The target was a polyketide cyclase / dehydrase and lipid transport protein from Chromatiaceae.

Target sequence: MIKAQASTLIRRPPAPVFEFVADNFHRNYPRWSPEVKQFQVLSEGAIRTGWRARQVRVDVGRRTEATFRVSGYEPGRRLSFEGISRPFRVDYRFEPVHHHTRVTFTFELPRLELMWRPFERLIRATVQDSAERLVQNVKRLAEAELPAPDLRSPSGDALD

Starting nanobody binder (both chains numbered sequentially): DVQLVESGGGLVQPGGSLRLSCAASGDTFSSSIMGWYRQAPGKQRELVATISSRGRTEYADSVKGRFTISRDNAKNTVYLQMNSLRPEDTAVYYCNALLIFGGVGMEFYWGQGTLVTVSS

Here is the predicted structure of the unmutated complex.
């Protein structure tokens, strides 16, 4: 199994961050993953468990197509996907940190075919680097577009 | 398609040095993970060293401190500097390139190999 995980602190409140990343995933995902060239929603209504989508990615001159579904949805806290056409799992977790949000991205390939096993360390390192870039891209977009928290309450938080 | 051509193998005495080169064709070199593997007679092919597209290196314990992998993206070339060579380093050395794309797509490319013999 290949697993990669990266976290970052986004200096924005949890509800807007979750809305930006999760509830508006179909609109915003290509912006933090520019390799996504087509994104097609296959389900009606809001994102929820069982919601399906199709993506076409082009990177390093290679075109891939994947269909996936939402495997978990916890409002304000979590969005996860699993591949339908290919075996992968993705998880976005959102944790409040004072007035900010820690976003944790997890990517899993549950099974590595035998021919790839001698290269597992290479594959793991590359997937880990991609996960780290992804969370930094999400951070930059969210911090550029979402309003900063109001820290001017009468308590000491307002002065920091 | 990626084509890989190794060079620099030969006969060397114990304690000697060799530098292997692997020239890659195609415009995907700078995005690929490059590696060196070796296969001694009667043994399975084993990892020697890897270098990511961003320059992160990894080494097998048996060569750590003696071998150095490097890459020159302008020349589409990866190198293996082998110092303090031992008879057990005798093997055919293979260059490989790994492309990871679309989150889950993987393509491997192998060279034909270059023979390194370490012998008195």
């Amino acid at each position: 199994m290949i697993k990669a995980q990266a976290s970052t602190l986004i200096r924005r409140p949890p509800a807007p961050v979750f809305e930006f990343v999760a509830d508006n995933f179909h609109r915003n995902y290509p912006r933090w993953s520019p390799e996504v060239k087509q994104f097609q929603v296959l389900s009606e209504g809001a994102i929820r468990t069982g919601w399906r989508a199709r993506q076409v990615r082009v990177d390093v001159g290679r075109r891939t197509e994947a269909t996936f579904r939402v495997s978990g949805y916890e409002p304000g806290r979590r969005l996860s996907f699993e591949g339908i056409s290919r075996p992968f799992r993705v998880d976005y977790r959102f944790e409040p940190v004072h007035h900010h949000t820690r976003v944790t991205f997890t990517f899993e390939l549950p099974r590595l075919e035998l021919m790839w096993r001698p290269f597992e360390r290479l594959i793991r390192a590359t997937v880990q680097d991609s996960a780290e870039r992804l969370v930094q891209n999400v951070k930059r977009l969210a911090e550029a577009e979402l309003p900063a928290p109001d820290l001017r309450s009468p308590s000491g938080d307002a002065l920091d | 398609d990626v084509q890989l051509v190794e060079s620099g193998g030969g006969l060397v005495q114990p304690g000697g040095s060799l530098r292997l080169s692997c020239a890659a064709s195609g415009d995907t070199f700078s995005s690929s993970i490059m590696g060196w593997y070796r296969q001694a007679p009667g043994k399975q092919r084993e990892l020697v060293a890897t270098i990511s597209s961003r320059g992160r290196t990894e080494y097998a314990d048996s060569v750590k401190g003696r071998f150095t992998i490097s890459r020159d993206n302008a020349k589409n070339t990866v190198y293996l500097q082998m110092n303090s060579l031992r008879p057990e380093d005798t093997a055919v050395y293979y260059c490989n390139a790994l492309l990871i794309f679309g989150g889950v797509g993987m393509e491997f490319y192998w060279g034909q190999g270059t023979l390194v013999t370490v012998s008195s």

All structures and binding changes were computed by a predictive model, and none was measured.

## Step 1: R56->Y

The R56->Y variant's predicted affinity for the target decreased. Binder R56, in CDR2, had formed a salt bridge with target D129, which a neutral tyrosine cannot make. That loss may have contributed, but the variant could not be placed reliably. The starting design remained the incumbent, the best design so far.

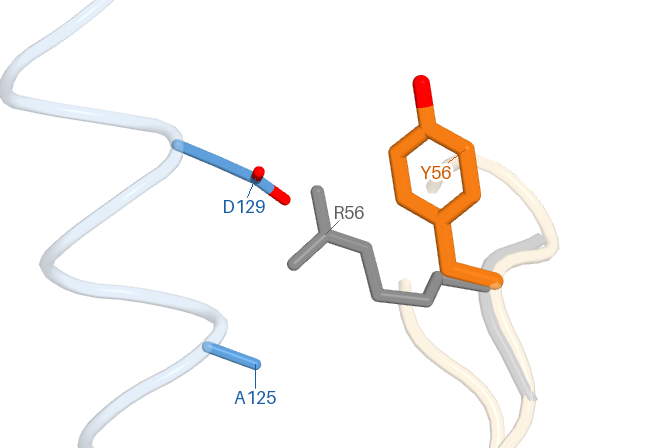
R56->Y laid onto the earlier pose near target A125 and D129, with the old side chain gray, the new one orange and the target blue. Here and below, any dashes link polar atoms that lie close in one sampled model; the text counts only contacts that most of the models share.

## Step 2: E58->N/I100->V/G103->A

The binder was changed by E58->N/I100->V/G103->A, and predicted binding was impaired. The replacements removed CDR2's charge partner for target R121, shortened a CDR3 side chain resting on target I123 and T126, and added a methyl group near target R57 and F107. Their effects could not be separated, and the binding geometry was uncertain. The incumbent was kept.

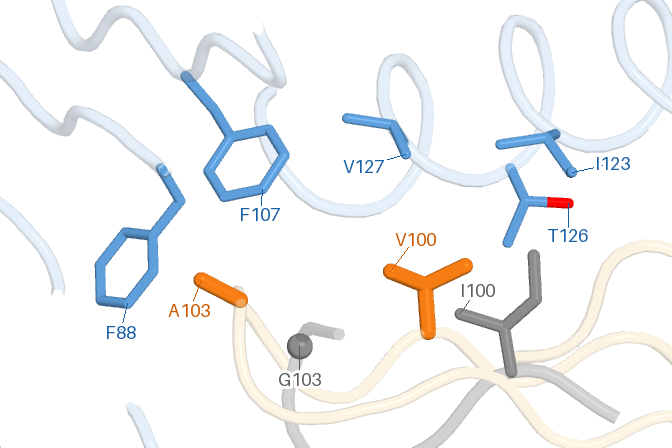
I100->V/G103->A with target F88, F107, I123, T126 and V127.

## Step 3: E58->R/N96->R/G102->Y

Against the incumbent, the E58->R/N96->R/G102->Y variant lost on predicted affinity. Binder E58 had paired with target R121, N96 had grazed target F119, and the G102 backbone had hydrogen-bonded to target D59. Charge repulsion at 58 or crowding at 96 or 102 was plausible, but no dependable model of the complex emerged. All three were discarded.

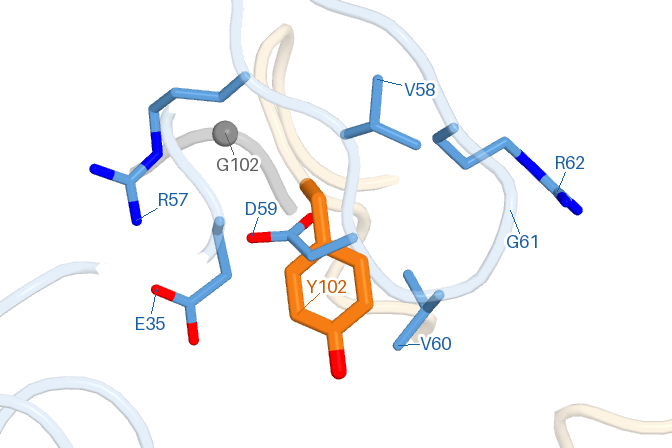
G102->Y laid onto the earlier pose beside target E35 and R57 through R62.

## Step 4: R56->Y/V104->T/G105->H

The R56->Y/V104->T/G105->H variant's predicted affinity increased, and it became the incumbent. In CDR3, T104 kept valine's packing against target F88 and L109 and added side-chain and backbone hydrogen bonds to target R86. H105 lay against R86, where glycine had made no lasting contact. Y56 gave up the salt bridge to target D129, and binder E107 stopped packing against target R62. Since R56->Y alone had been unfavorable, the gain probably came from the CDR3 pair.

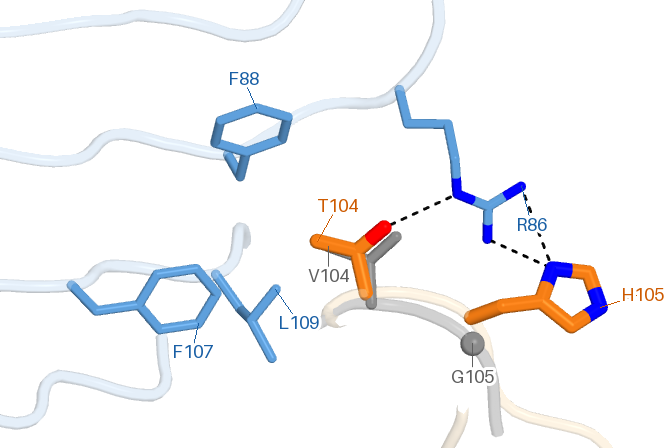
V104->T/G105->H with target R86, F88, F107 and L109.

## Step 5: L98->I/I100->L/T104->V

The binder received L98->I/I100->L/T104->V, and a large impairment of predicted binding followed. Binder L98 had contacted target W116, F119 and I123, and I100 had also met I123. Exchanging these isomers moved their branch points, while valine removed the hydroxyl that had bonded to target R86. Either kind of change could have mattered, and the variant's placement was unresolved. The incumbent stood.

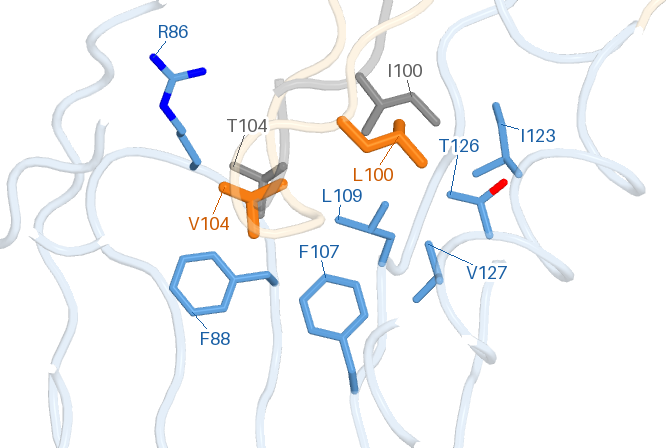
I100->L/T104->V with target R86, F88, L109, I123 and their neighbors.

## Step 6: S32->Y/G103->L/F108->M

The S32->Y/G103->L/F108->M variant beat the incumbent on predicted affinity and replaced it. Binder L103 packed against target R57, F88 and F107, in a region glycine had only brushed. M108 preserved the contacts with target W116 and F119, while CDR1 position 32 stayed without a stable partner. Binder F101 gained packing on target D59, and T104 lost its backbone bond to target R86. Added hydrophobic contact at 103 was a likely contributor, though it was not isolated.

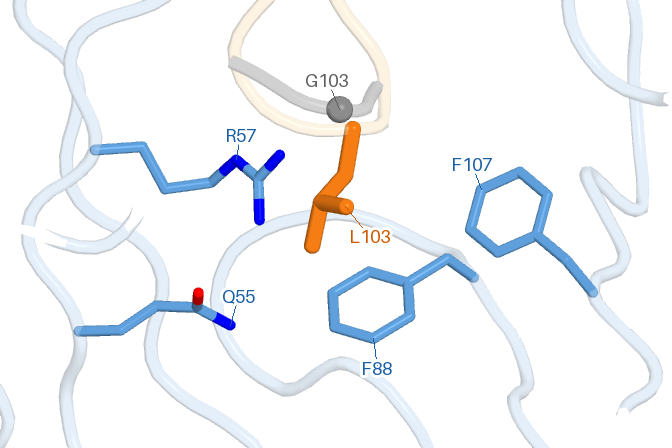
G103->L with target Q55, R57, F88 and F107.

## Step 7: S31->T

The S31->T variant's predicted affinity was essentially maintained. Both residues at this CDR1 position made only glancing contact with target V60, so the extra methyl apparently added little. Serine was retained.

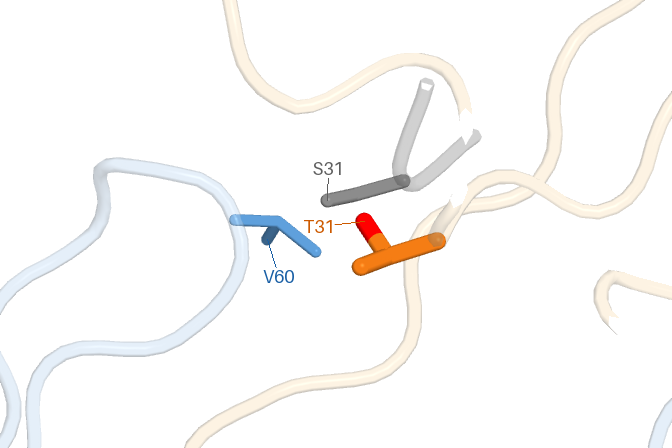
S31->T beside target V60.

## Step 8: L99->D

The binder was changed by L99->D, which impaired predicted binding. In CDR3, leucine's packing against target V60 gave way to a salt bridge with target R62. Binder F101 also lost contact with V60, and L103 with target F107. The ion pair apparently did not repay the lost nonpolar contact, and leucine was kept.

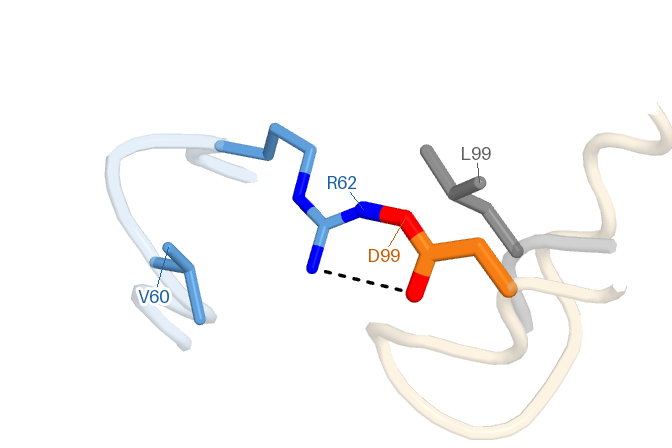
L99->D with target V60 and R62.

## Step 9: L103->Y

Against the incumbent, the L103->Y variant won on predicted affinity and was carried forward. Tyrosine left target R57 and F88, kept F107, and reached F105, V127 and S130. The larger ring probably filled this mostly hydrophobic pocket between strands and helix more completely.

Elsewhere, binder T28 and Y32 gained hydrogen bonds to target R62, and L98 gained packing on target F119. Binder I33, F101 and G102 lost contacts with target T126, V60 and D59, respectively.

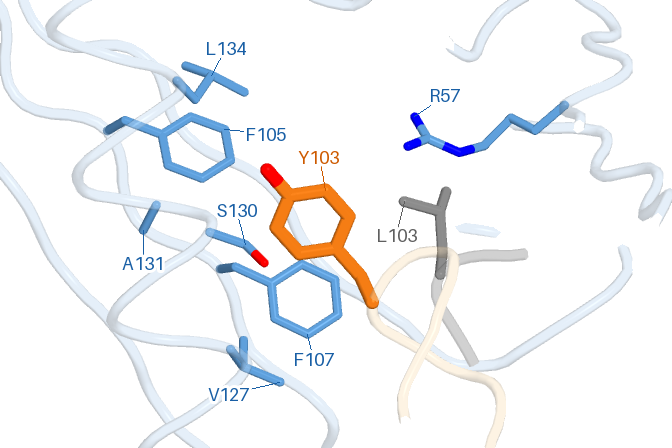
L103->Y with target R57, F105, F107, V127, S130, A131 and L134.

## Step 10: L98->Y/F101->P/G102->S

The L98->Y/F101->P/G102->S variant's predicted affinity decreased sharply. Binder L98 had sat against target W116, F119 and L122, F101 against target D59, R62 and T64, and G102 loosely near R57 and D59. Added bulk at 98, loss of the ring at 101 or a stiffer loop could each have disturbed CDR3. With no trustworthy pose, the cause remained open. The variant was dropped.

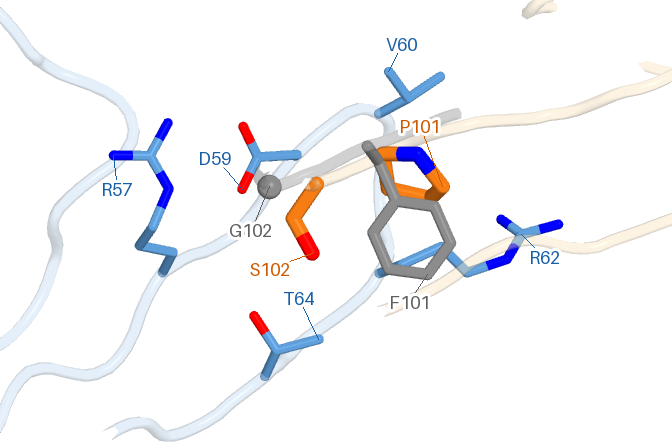
F101->P/G102->S with target R57, D59, V60, R62 and T64.

## Step 11: E58->Q

The binder received E58->Q, with about no net effect on predicted binding. The salt bridge to target R121 became faint contact with R121 and L122, suggesting that this ion pair contributed little. The incumbent kept E58.

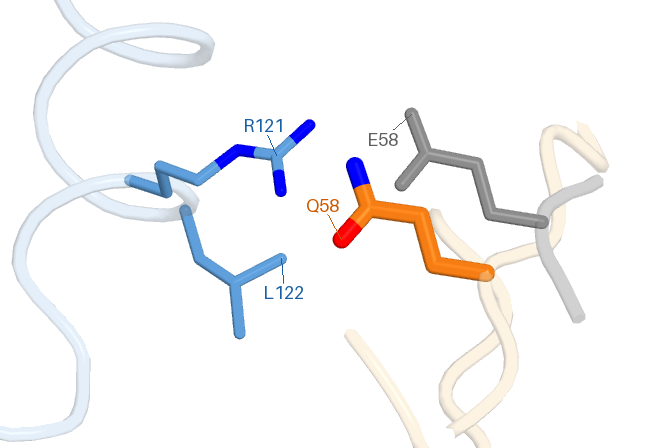
E58->Q with target R121 and L122.

## Step 12: T50->I

Against the incumbent, the T50->I variant lost heavily on predicted affinity. Both residues at this CDR2 position packed against target L122, but other contacts shifted. Binder Y103 left target V127 for R57 and a hydrogen bond to target Y29, while G102 regained its backbone bond to target D59. Binder T28 and L98 lost contact with target R62 and F119, respectively. The bulkier isoleucine may have altered how the binder was seated, and threonine was retained.

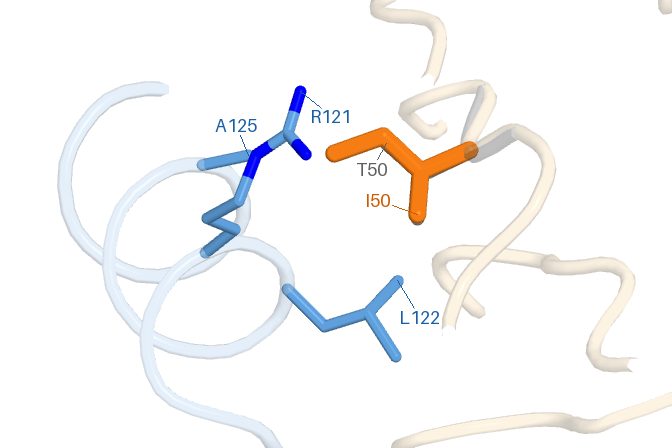
T50->I, with the old binder laid onto the new pose, near target R121, L122 and A125.

## Step 13: Y103->I

The Y103->I variant's predicted affinity fell steeply. Isoleucine contacted target R57, F88 and F107, as leucine had, and did not reach F105, V127 or S130. Binder T28 and Y32 lost their bonds to target R62, and L98 left target F119. New contacts from binder I33, L47 and S52 to target T126, R121 and D129 evidently did not compensate. The result supported a need for a larger ring at 103, and tyrosine stayed.

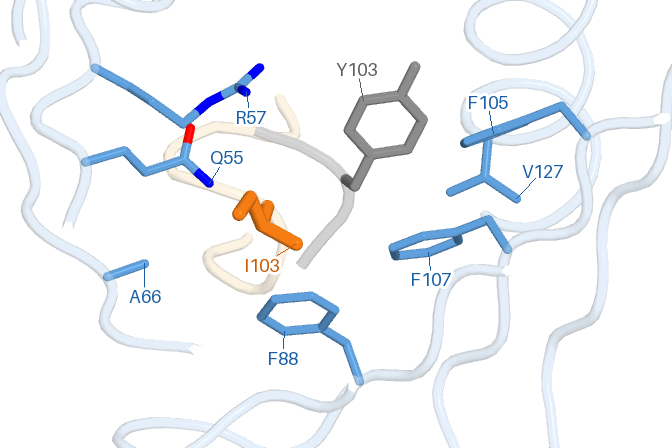
Y103->I with target R57, F88, F105, F107, V127 and their neighbors.

## Step 14: F101->Y

The binder was changed by F101->Y, and predicted binding was enhanced. The ring still lay against target D59 and R62 but now met V60 instead of T64. A hydroxyl may suit these charged surroundings, although it formed no identified hydrogen bond and the contacts did not fully explain the gain. This variant became the incumbent.

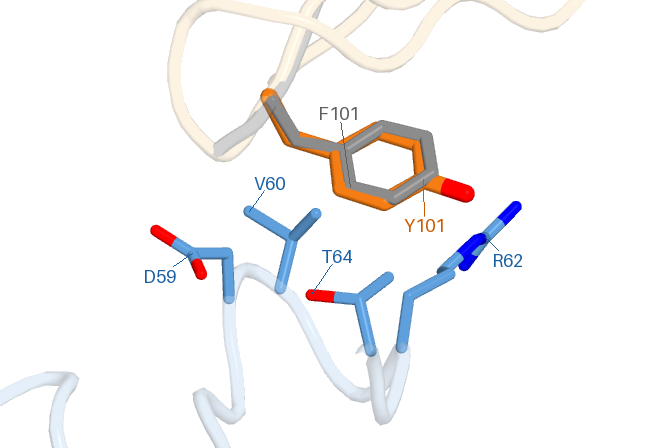
F101->Y with target D59, V60, R62 and T64.

## Step 15: S31->E/Y101->R/Y103->F

Against the incumbent, the S31->E/Y101->R/Y103->F variant lost by a wide margin on predicted affinity. Binder E31 packed against target V60, while R101 kept target D59 and V60 but lost R62. F103 stayed in the pocket and added target A131 and L134, but lacked the hydrogen bond that the incumbent's Y103 made to the target S130 backbone.

Binder G102 bonded to S130 instead, N96 gained target F119, and H105 moved from target R86 to R62. The missing hydroxyl or the new charges could have been responsible. None of the replacements was kept.

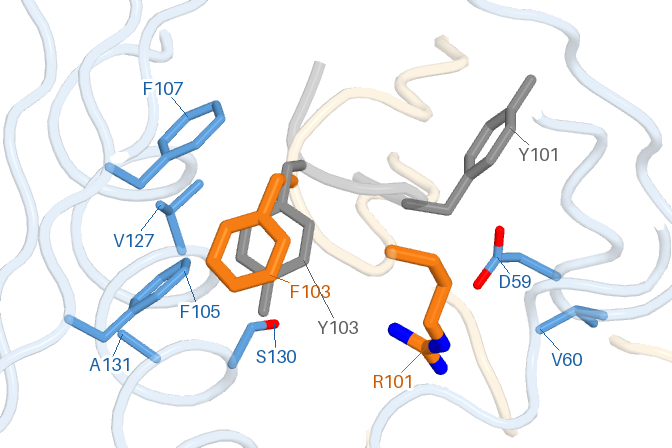
Y101->R/Y103->F with target D59, V60, F105, F107, V127, S130 and A131.

## Step 16: E58->D

The E58->D variant's predicted affinity decreased greatly. Aspartate formed a salt bridge with target R121, which glutamate only skimmed in this incumbent. Binder I33, L47 and S53 gained contacts with target T126, R121 and D129, and R54 moved away from the like-charged target R133. However, Y32 lost its bond to target R62, and L98 lost target W116. Pairing through a shorter side chain may have drawn the binder out of a better position. E58 was retained.

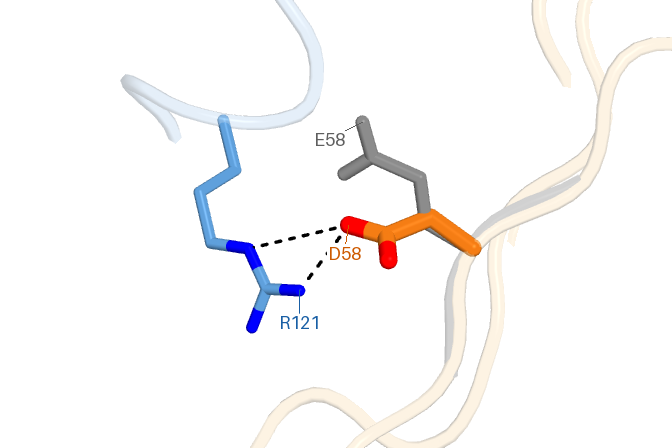
E58->D, with the old binder laid onto the new pose, beside target R121.

## Step 17: S31->Y/R54->F/Y101->L

The binder received S31->Y/R54->F/Y101->L, and predicted binding was severely impaired. Y31 packed against target V60, and L101 kept the same partners as tyrosine. In CDR2, F54 relieved the charge conflict with target R133 but reduced the salt bridge with target D129 to simple packing. Binder Y103 lost its bond to target S130, T104 left target F107, and H105 again shifted from target R86 to R62. No single replacement could be blamed, and the incumbent stood.

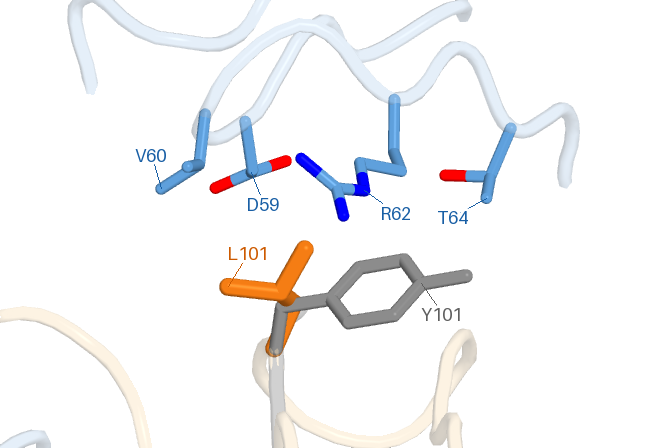
Y101->L with target D59, V60, R62 and T64.

## Final design

The best design came from step 14 and carried S32->Y/R56->Y/F101->Y/G103->Y/V104->T/G105->H/F108->M. Its predicted binding was far better than the starting design's, and its interface was modelled with confidence.

Final sequence: DVQLVESGGGLVQPGGSLRLSCAASGDTFSSYIMGWYRQAPGKQRELVATISSRGYTEYADSVKGRFTISRDNAKNTVYLQMNSLRPEDTAVYYCNALLIYGYTHMEMYWGQGTLVTVSS

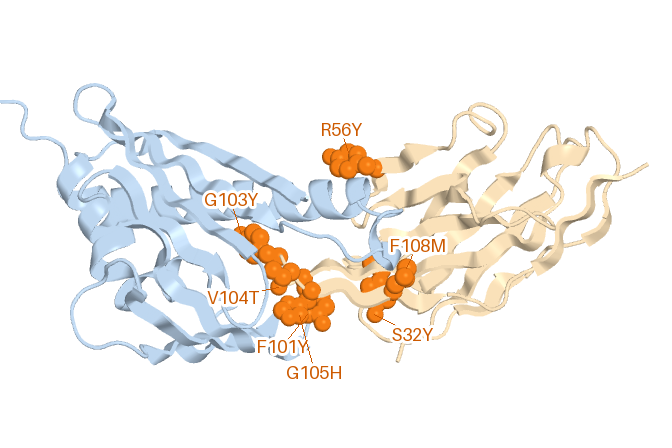
The final complex, with the target pale blue, the binder pale orange and side chains that differ from the start shown as orange spheres.

## What the predictions favored

CDR3 carried most of the interface. The predictions most clearly favored tyrosine at binder 103, packed among target F105, F107 and V127 and hydrogen-bonded to the S130 backbone. Tyrosine was also preferred at 101, against target D59, V60 and R62, with leucine beside it at 99.

Binder L98, I100, M106 and M108, together with I33, Y37 and T50, covered the largely hydrophobic surface around target W116, F119, L122 and I123. T104 packed against target F88 and F107, and H105 against T64 and R86. Polar contacts linked binder Y32 and E107 to target R62, and R54 to target D129. Most of these residues were not tested individually.

The predictions disfavored aliphatic residues in place of Y103, isoleucine in place of the smaller T50, and aspartate at 58 or 99. Threonine at 31 and glutamine at 58 were tolerated. Both aspartates formed salt bridges yet weakened predicted binding, suggesting that an ion pair was not worth gaining at the expense of CDR3 packing.